# Mutations in a minibinder against EsxC

The target is the ESAT-6-like protein EsxC from Mycobacteriaceae.

Target sequence: MADQITYNPAAVSDFATDVGSRAGQLHEIHEDTSNKTNALQEFFAGHGAQGFFDAQAQMLSGLQGLIETVGQHGTTTSHVLDNALGTDQAISGLF

Starting binder sequence: MKKEDQIKAAKLIDEIEGWTKEMFAVAVDFQKQGNKNGYHMFNEVPDKGKVVYDIGMYLVSLIREVLVEASN

Backbone model:
């Protein structure tokens, strides 16, 4: 399956858009979690807050790393599409 | 601890657990869709997603522990 996809601009474009959308979803979760846990800061200060804040920081850092990795791969996908379209345009301009 | 804060923490547990599971499903789907489209670099995404998943579920367990203590 994968070896037969050498050039399909619509499928690649749809996939690149989906990567961007899902990265945005992960970013929204990151921001929402940060805001809500900050609002509970006083509550956790008396109940093992250091363990909670350490876990929160590690989770948010890991999620940011996941978002960055997905974004890098999405950019690579878009560059492959742009190069393919550029080649097609150059060939199309020749008879 | 205020009752309002207990309600917020219980809701946060549900939200974090829910998105943690959804995040991992999305990570697995990146691998599947990437391979379908010939982009194998997305194969590492589930591995990174698993790390975040384990930490997210640990965070949920920490919030639950505090709620149990507060309810006693």
């Amino acid at each position: 399956m994968a070896d037969q996809i050498t050039y399909n601009p619509a499928a690649v474009s749809d996939f690149a858009t989906d990567v961007g959308s899902r990265a945005g979803q992960l970013h929204e979760i990151h921001e929402d979690t940060s805001n809500k846990t900050n609002a509970l800061q006083e509550f956790f200060a008396g109940h093992g807050a250091q363990g909670f804040f350490d876990a929160q920081a590690q989770m948010l850092s890991g999620l940011q790393g996941l978002i960055e990795t997905v974004g890098q791969h999405g950019t690579t996908t878009s560059h492959v599409l742009d190069n393919a379209l550029g080649t097609d345009q150059a060939i199309s301009g020749l008879f | 601890m205020k009752k309002e804060d207990q309600i917020k923490a219980a809701k946060l547990i549900d939200e974090i657990e829910g998105w943690t599971k959804e995040m991992f499903a999305v990570a697995v789907d990146f691998q599947k869709q990437g391979n379908k489209n010939g982009y194998h670099m997305f194969n590492e995404v589930p591995d990174k997603g698993k790390v975040v998943y384990d930490i997210g579920m640990y965070l949920v367990s920490l919030i639950r522990e505090v709620l149990v203590e507060a309810s006693n």

All structures and binding outcomes described here are computed rather than measured.

## 1. Positions 23 and 48

If the starting binder, the initial baseline, receives glutamine in place of Met23 and alanine in place of Lys48, binding is predicted to fall. Met23, on helix 1, lies against the target's Leu26 and Leu66, while Lys48, on helix 2, meets target Thr69. The candidate cannot be placed reliably on EsxC. A polar amide may suit the leucines poorly, and alanine may fall short of the threonine, but the two effects cannot be separated.

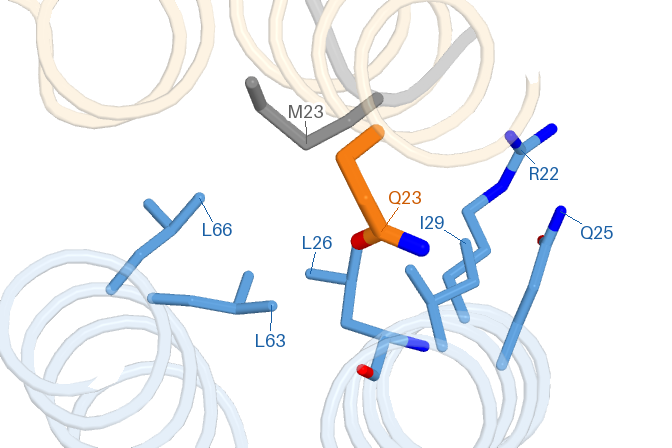
Glutamine in place of Met23, overlaid on the baseline pose near target Leu26 and Leu66, with the old side chain gray, the new one orange and target residues blue. Only one of the repeated predictions is pictured each time, with dashes for its possible hydrogen bonds; the text goes by what most predictions agree on, which may be fewer bonds.

## 2. Position 56

As far as predicted binding goes, asparagine in place of Gly56 is detrimental. This helix 2 glycine only grazes the target's Met59, and the mutant yields no dependable model of the complex. The absence of a side chain may be what lets the helices approach closely here.

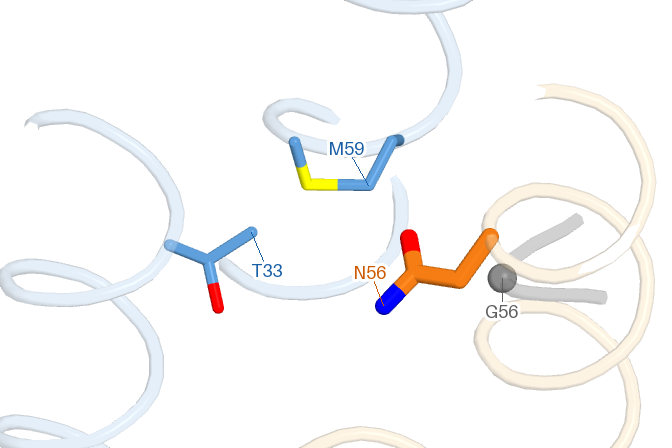
Asparagine in place of Gly56, with target Thr33 and Met59.

## 3. Position 52

Relative to the baseline, threonine in place of Val52 is expected to weaken binding. The valine, on helix 2, rests against target Gly62 and Leu63; with threonine, the binding arrangement is uncertain. Because the two side chains are similar in shape, the likely cost is a hydroxyl group in a nonpolar contact.

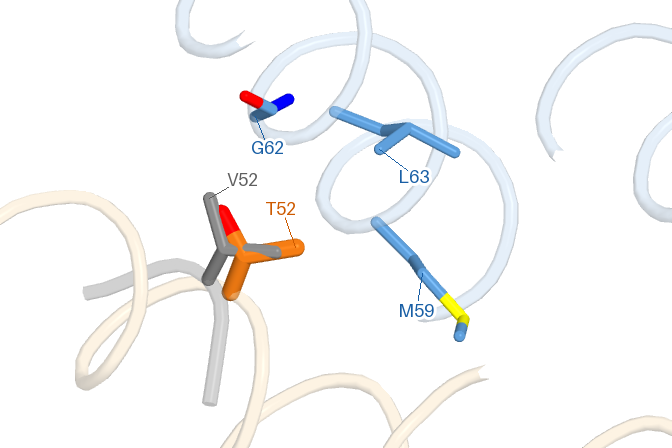
Threonine in place of Val52, with target Met59, Gly62 and Leu63.

## 4. Position 45

If methionine is put in place of Val45, predicted binding goes down. Val45 extends from helix 2 to the target's Val70, and no trustworthy complex emerges for the candidate. Both residues are hydrophobic, which suggests that the longer, more flexible methionine fits the available space less well.

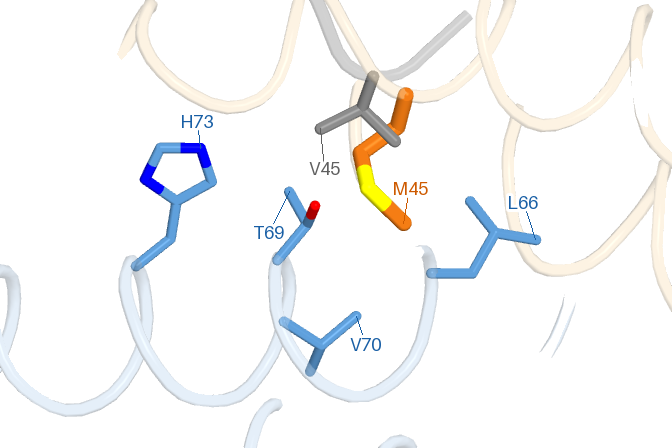
Methionine in place of Val45, with target Leu66, Thr69, Val70 and His73.

## 5. Position 52

For modelled binding, alanine in place of Val52 is detrimental. The candidate's position is too uncertain to show what becomes of the contacts with target Gly62 and Leu63. Alanine is nonpolar but small, so this result and the threonine result together suggest that the site needs both bulk and hydrophobicity.

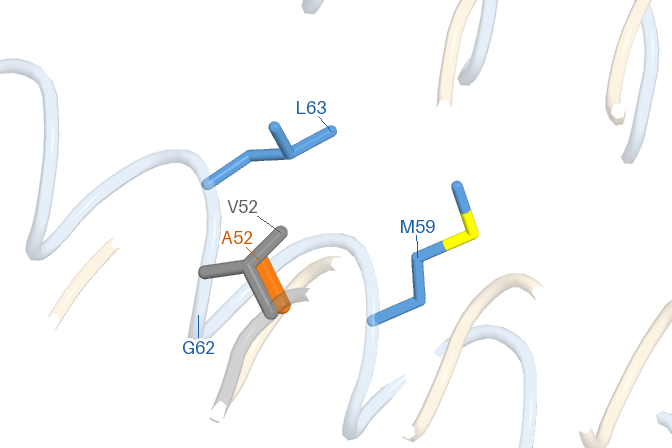
Alanine in place of Val52, with target Met59, Gly62 and Leu63.

## 6. Position 55

Valine in place of Ile55 is predicted to be neutral for binding. On helix 2, valine keeps the isoleucine's contacts with target Gln58 and Met59 and adds target Ala55, while binder Lys48 gains a hydrogen bond to target Thr69. The site appears to tolerate a smaller branched residue, but the mutation is not carried forward.

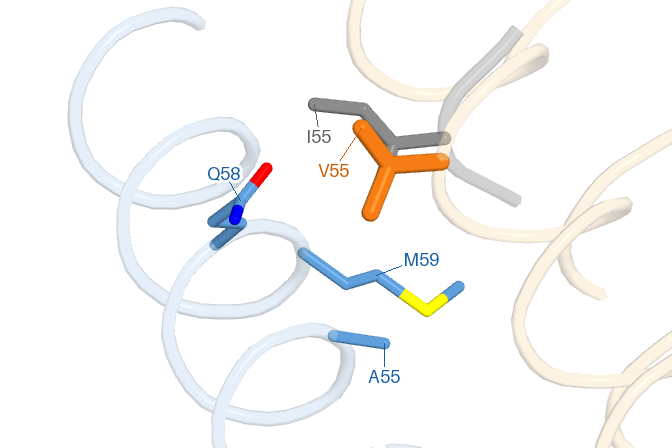
Valine in place of Ile55, with target Ala55, Gln58 and Met59.

## 7. Position 9

With methionine in place of Ala9, binding is expected to stay flat. The helix 1 alanine only brushes target Phe43, whereas methionine lies against it. Binder Ile16 and Ile55 also gain contacts with target Lys36 and Ala55, respectively. The contacts do not explain the lack of benefit, and the baseline stands.

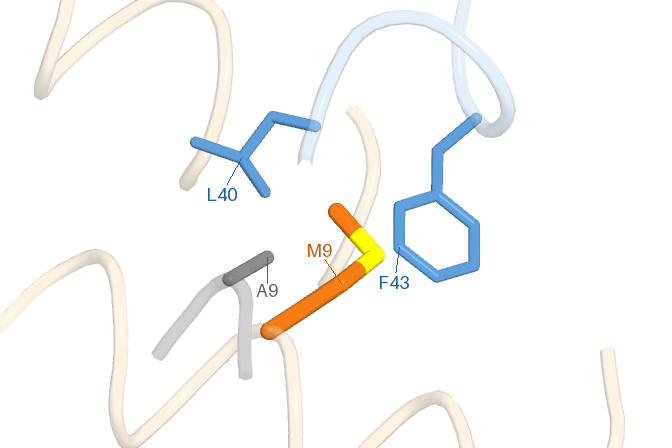
Methionine in place of Ala9, with target Leu40 and Phe43.

## 8. Positions 48 and 63

In terms of predicted binding, threonine in place of Lys48 together with phenylalanine in place of Ile63 is neutral. Residue 48 exchanges target Thr69 for Leu66. Further along helix 2, the larger phenylalanine keeps the isoleucine's partners, target Phe44 and Phe52, and also reaches Leu40. Helix 1 gains contacts too. Each mutation may be harmless, or one may offset the other; neither is retained.

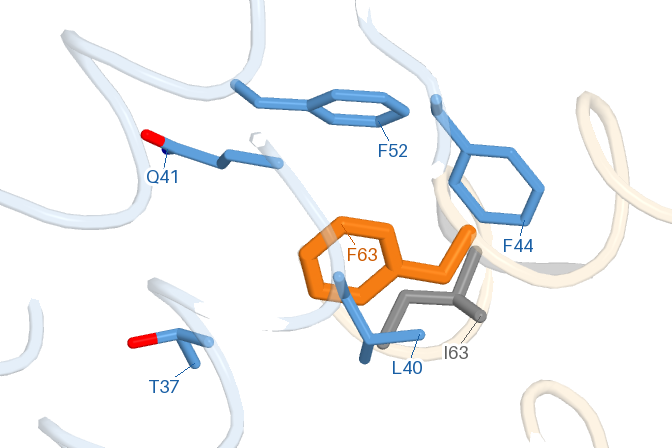
Phenylalanine in place of Ile63, with target Leu40, Phe44 and Phe52.

## 9. Position 48

Compared with the baseline, asparagine in place of Lys48 is predicted to impair binding. Lysine leans on target Thr69, whereas the asparagine candidate has no well-defined placement. Asparagine may lack the nonpolar surface offered by lysine's long chain or threonine's methyl group, although threonine appears only alongside another mutation.

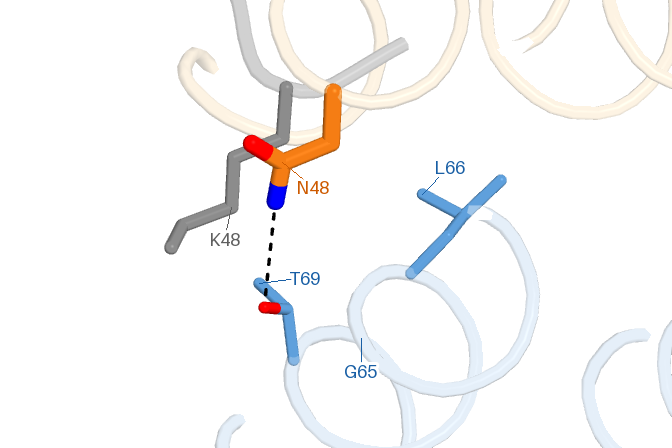
Asparagine in place of Lys48, with target Gly65, Leu66 and Thr69.

## 10. Position 19

If arginine is put in place of Trp19, predicted binding rises greatly. The helix 1 tryptophan contacts target Ile29 and Met59. Arginine gives up Met59 but stays against Ile29 and forms salt bridges with the target's Glu28 and Asp32. The gain probably comes from matching a mixed surface, with an aliphatic stem beside the isoleucine and a positive tip at the acidic pair.

Elsewhere, binder Leu12 gains target Ala39, and binder Ile16 gains target Lys36 and Thr37. Binder Glu22 loses its hydrogen bond to target Gln25, and binder Met41 loses both its backbone hydrogen bond to target His73 and its contact with target Thr76. This candidate becomes the baseline.

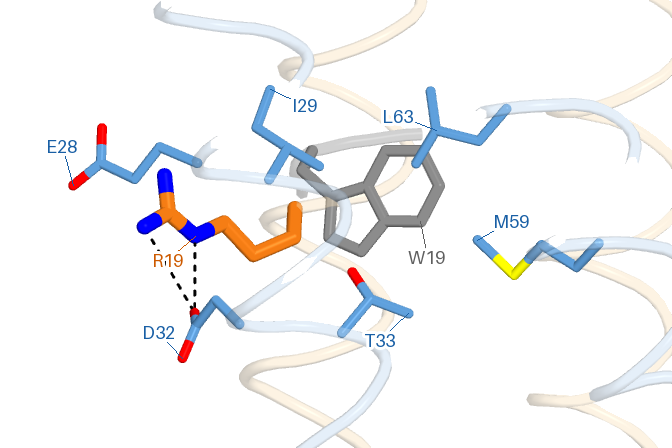
Arginine in place of Trp19, with target Glu28, Ile29, Asp32 and Met59.

## 11. Positions 15 and 42

As far as computed binding goes, arginine in place of Glu15 with histidine in place of Phe42 is neutral. On helix 1, residue 15 still touches target Lys36, but a salt bridge gives way to neighbouring positive charges. On helix 2, residue 42 makes no consistent target contact in either model. Binder Ile16 also loses target Leu40. The contacts do not explain why the charge reversal is tolerated, and the pair is set aside.

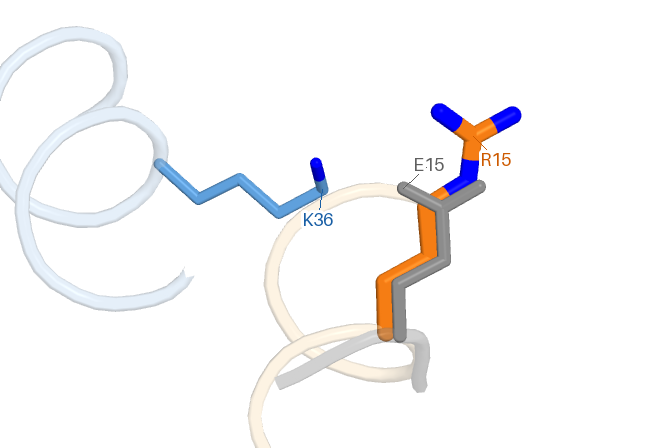
Arginine in place of Glu15, with target Lys36.

## 12. Position 30

Leucine in place of Phe30 is expected to improve binding over the baseline. The helix 1 phenylalanine touches target Phe15, Val19, Arg22, Val70 and His73; leucine keeps Val19, Arg22 and Val70. Binder Glu22 recovers its hydrogen bond to target Gln25, binder Tyr39 trades target Thr76 for Val12, and binder Asp29 approaches the like-charged target Asp18. A smaller hydrophobic residue may let the surrounding interface settle better. Leu30 joins Arg19 in the baseline.

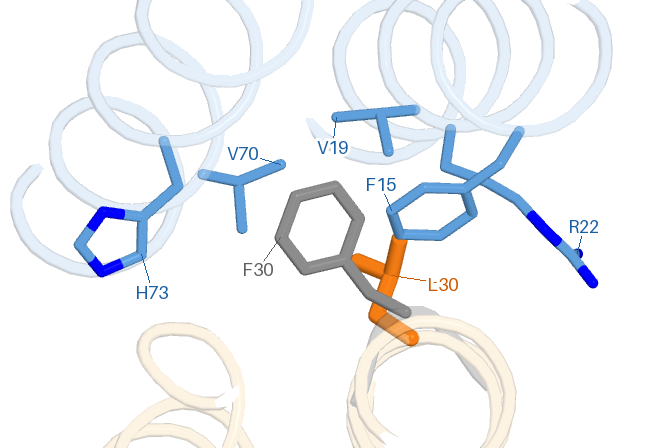
Leucine in place of Phe30, with target Phe15, Val19, Arg22, Val70 and His73.

## 13. Positions 37 and 39

If leucines are put in place of both Asn37 and Tyr39, predicted binding goes up. At the end of helix 1, Leu37 keeps the asparagine's contact with target Phe15 and adds Ala11. In the loop, Leu39 retains target Phe15 and Thr77 but loses Val12 and Val80. Binder Leu30 now also reaches target Phe15, while binder Val26 loses target Gln25. A more hydrophobic enclosure of Phe15 is a plausible cause, though neither mutation can be credited alone. Both enter the baseline.

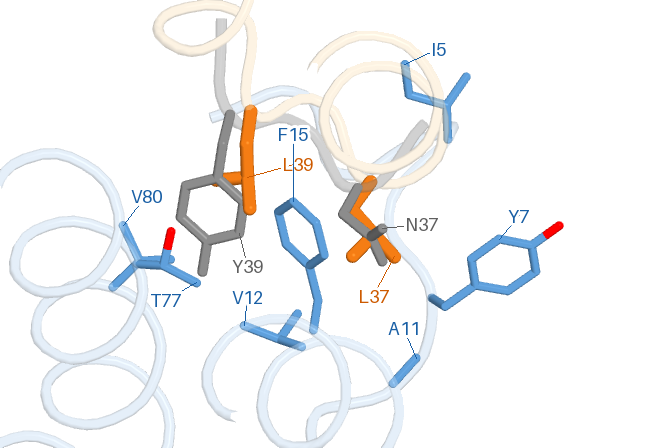
Leucines in place of Asn37 and Tyr39, with target Ala11, Val12, Phe15, Thr77 and Val80.

## 14. Positions 30 and 33

For predicted binding, phenylalanine in place of Leu30 with valine in place of Gln33 is detrimental. Both helix 1 positions keep their target partners: Phe15, Val19, Arg22 and Val70 for residue 30, and Phe15 for residue 33. Binder Leu39, however, loses target Thr77. The result agrees with the earlier preference for leucine at position 30, but the valine may contribute as well.

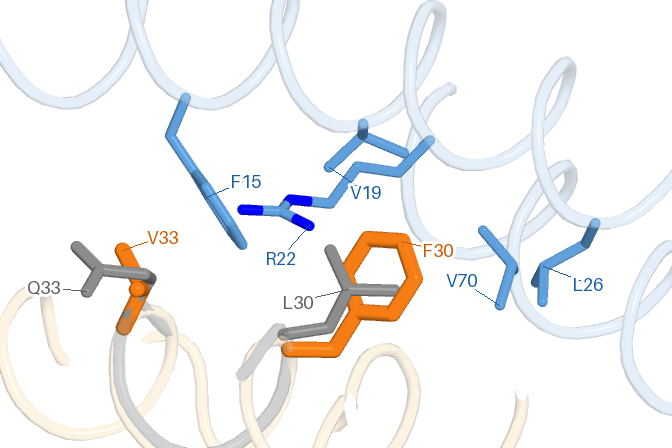
Phenylalanine in place of Leu30 and valine in place of Gln33, with target Phe15, Val19, Arg22 and Val70.

## 15. Position 26

Isoleucine in place of Val26 is predicted to leave binding near the baseline. This helix 1 residue keeps target Arg22 and Leu26 and now reaches Gln25, which loses its hydrogen bond with binder Glu22. The added packing and lost polar contact may cancel, and valine stays.

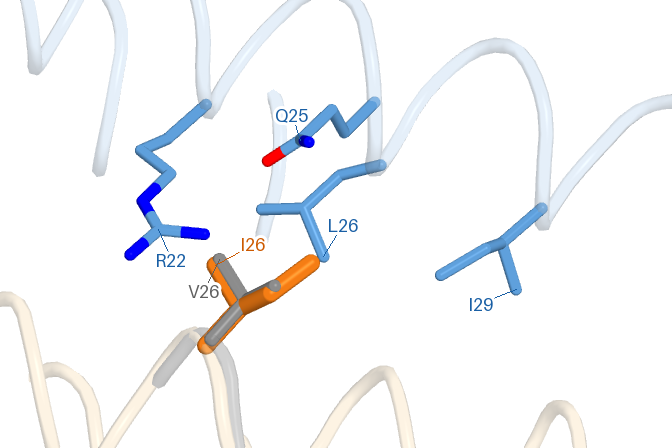
Isoleucine in place of Val26, with target Arg22, Gln25 and Leu26.

## 16. Position 44

If serine is put in place of Glu44, modelled binding stays level. The helix 2 glutamate lies against target Thr69 and His73 and forms a hydrogen bond with the histidine. Serine keeps only a hydrogen bond to His73, suggesting that length and charge matter little here. The baseline is unchanged.

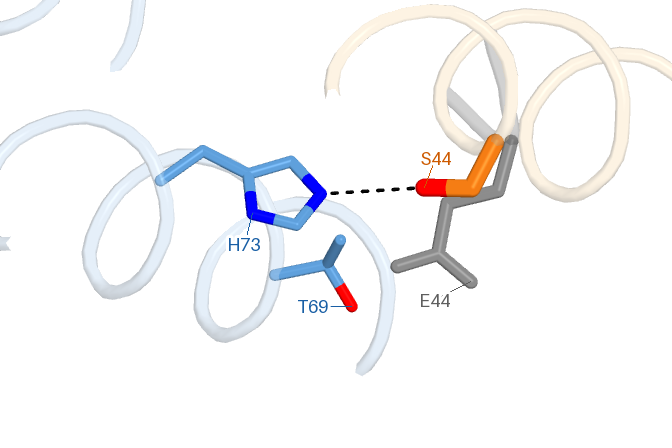
Serine in place of Glu44, with target Thr69 and His73.

## 17. Position 23

As far as predicted binding goes, isoleucine in place of Met23 is neutral. Isoleucine keeps target Leu26 and Ile29 and exchanges Leu66 for Leu63. Binder Leu12 and Val45 lose target Ala39 and Val70, respectively. This nonpolar patch seems to accept either hydrophobic shape, and methionine is retained.

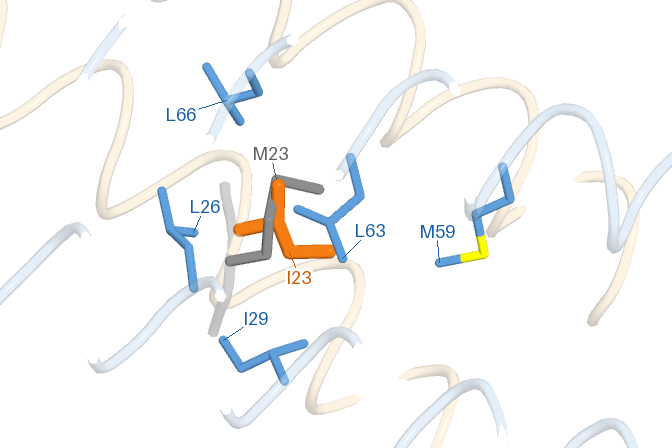
Isoleucine in place of Met23, with target Leu26, Ile29, Leu63 and Leu66.

## The final design and what the predictions favor

The best design is candidate 13, with arginine in place of Trp19 and leucines in place of Phe30, Asn37 and Tyr39. It is predicted to bind far better than the starting design, and its interface is modelled with confidence.

Final binder sequence: MKKEDQIKAAKLIDEIEGRTKEMFAVAVDLQKQGNKLGLHMFNEVPDKGKVVYDIGMYLVSLIREVLVEASN

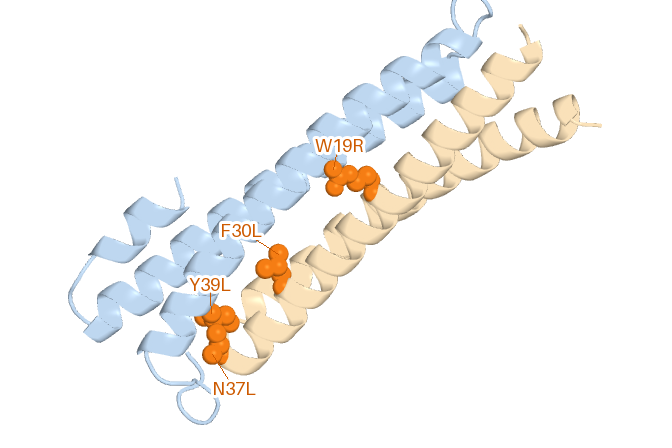
The whole final complex, with EsxC pale blue, the binder pale orange and side chains that differ from the start as orange spheres.

The predictions favor a largely hydrophobic binding face with a well-placed positive charge. The strongest preference is for arginine at binder position 19, facing target Glu28 and Asp32. Around target Phe15, they favor leucine over phenylalanine at position 30 and, as a pair, leucines at 37 and 39.

Elsewhere on the binder, the modelled interface relies on compact residues along helix 2: valine at 45 and 52, and glycine at 56. Position 23 accepts methionine or isoleucine, positions 26 and 55 accept valine or isoleucine, and position 44 accepts glutamate or serine as a hydrogen-bond partner for target His73. Lysine suits position 48.

The predictions argue against methionine at 45, threonine or alanine at 52, and asparagine at 48 or 56. Glutamine at 23 with alanine at 48, and phenylalanine at 30 with valine at 33, are disfavored as pairs. Overall, they reward matching the local size and chemistry of the EsxC surface more than simply adding contacts.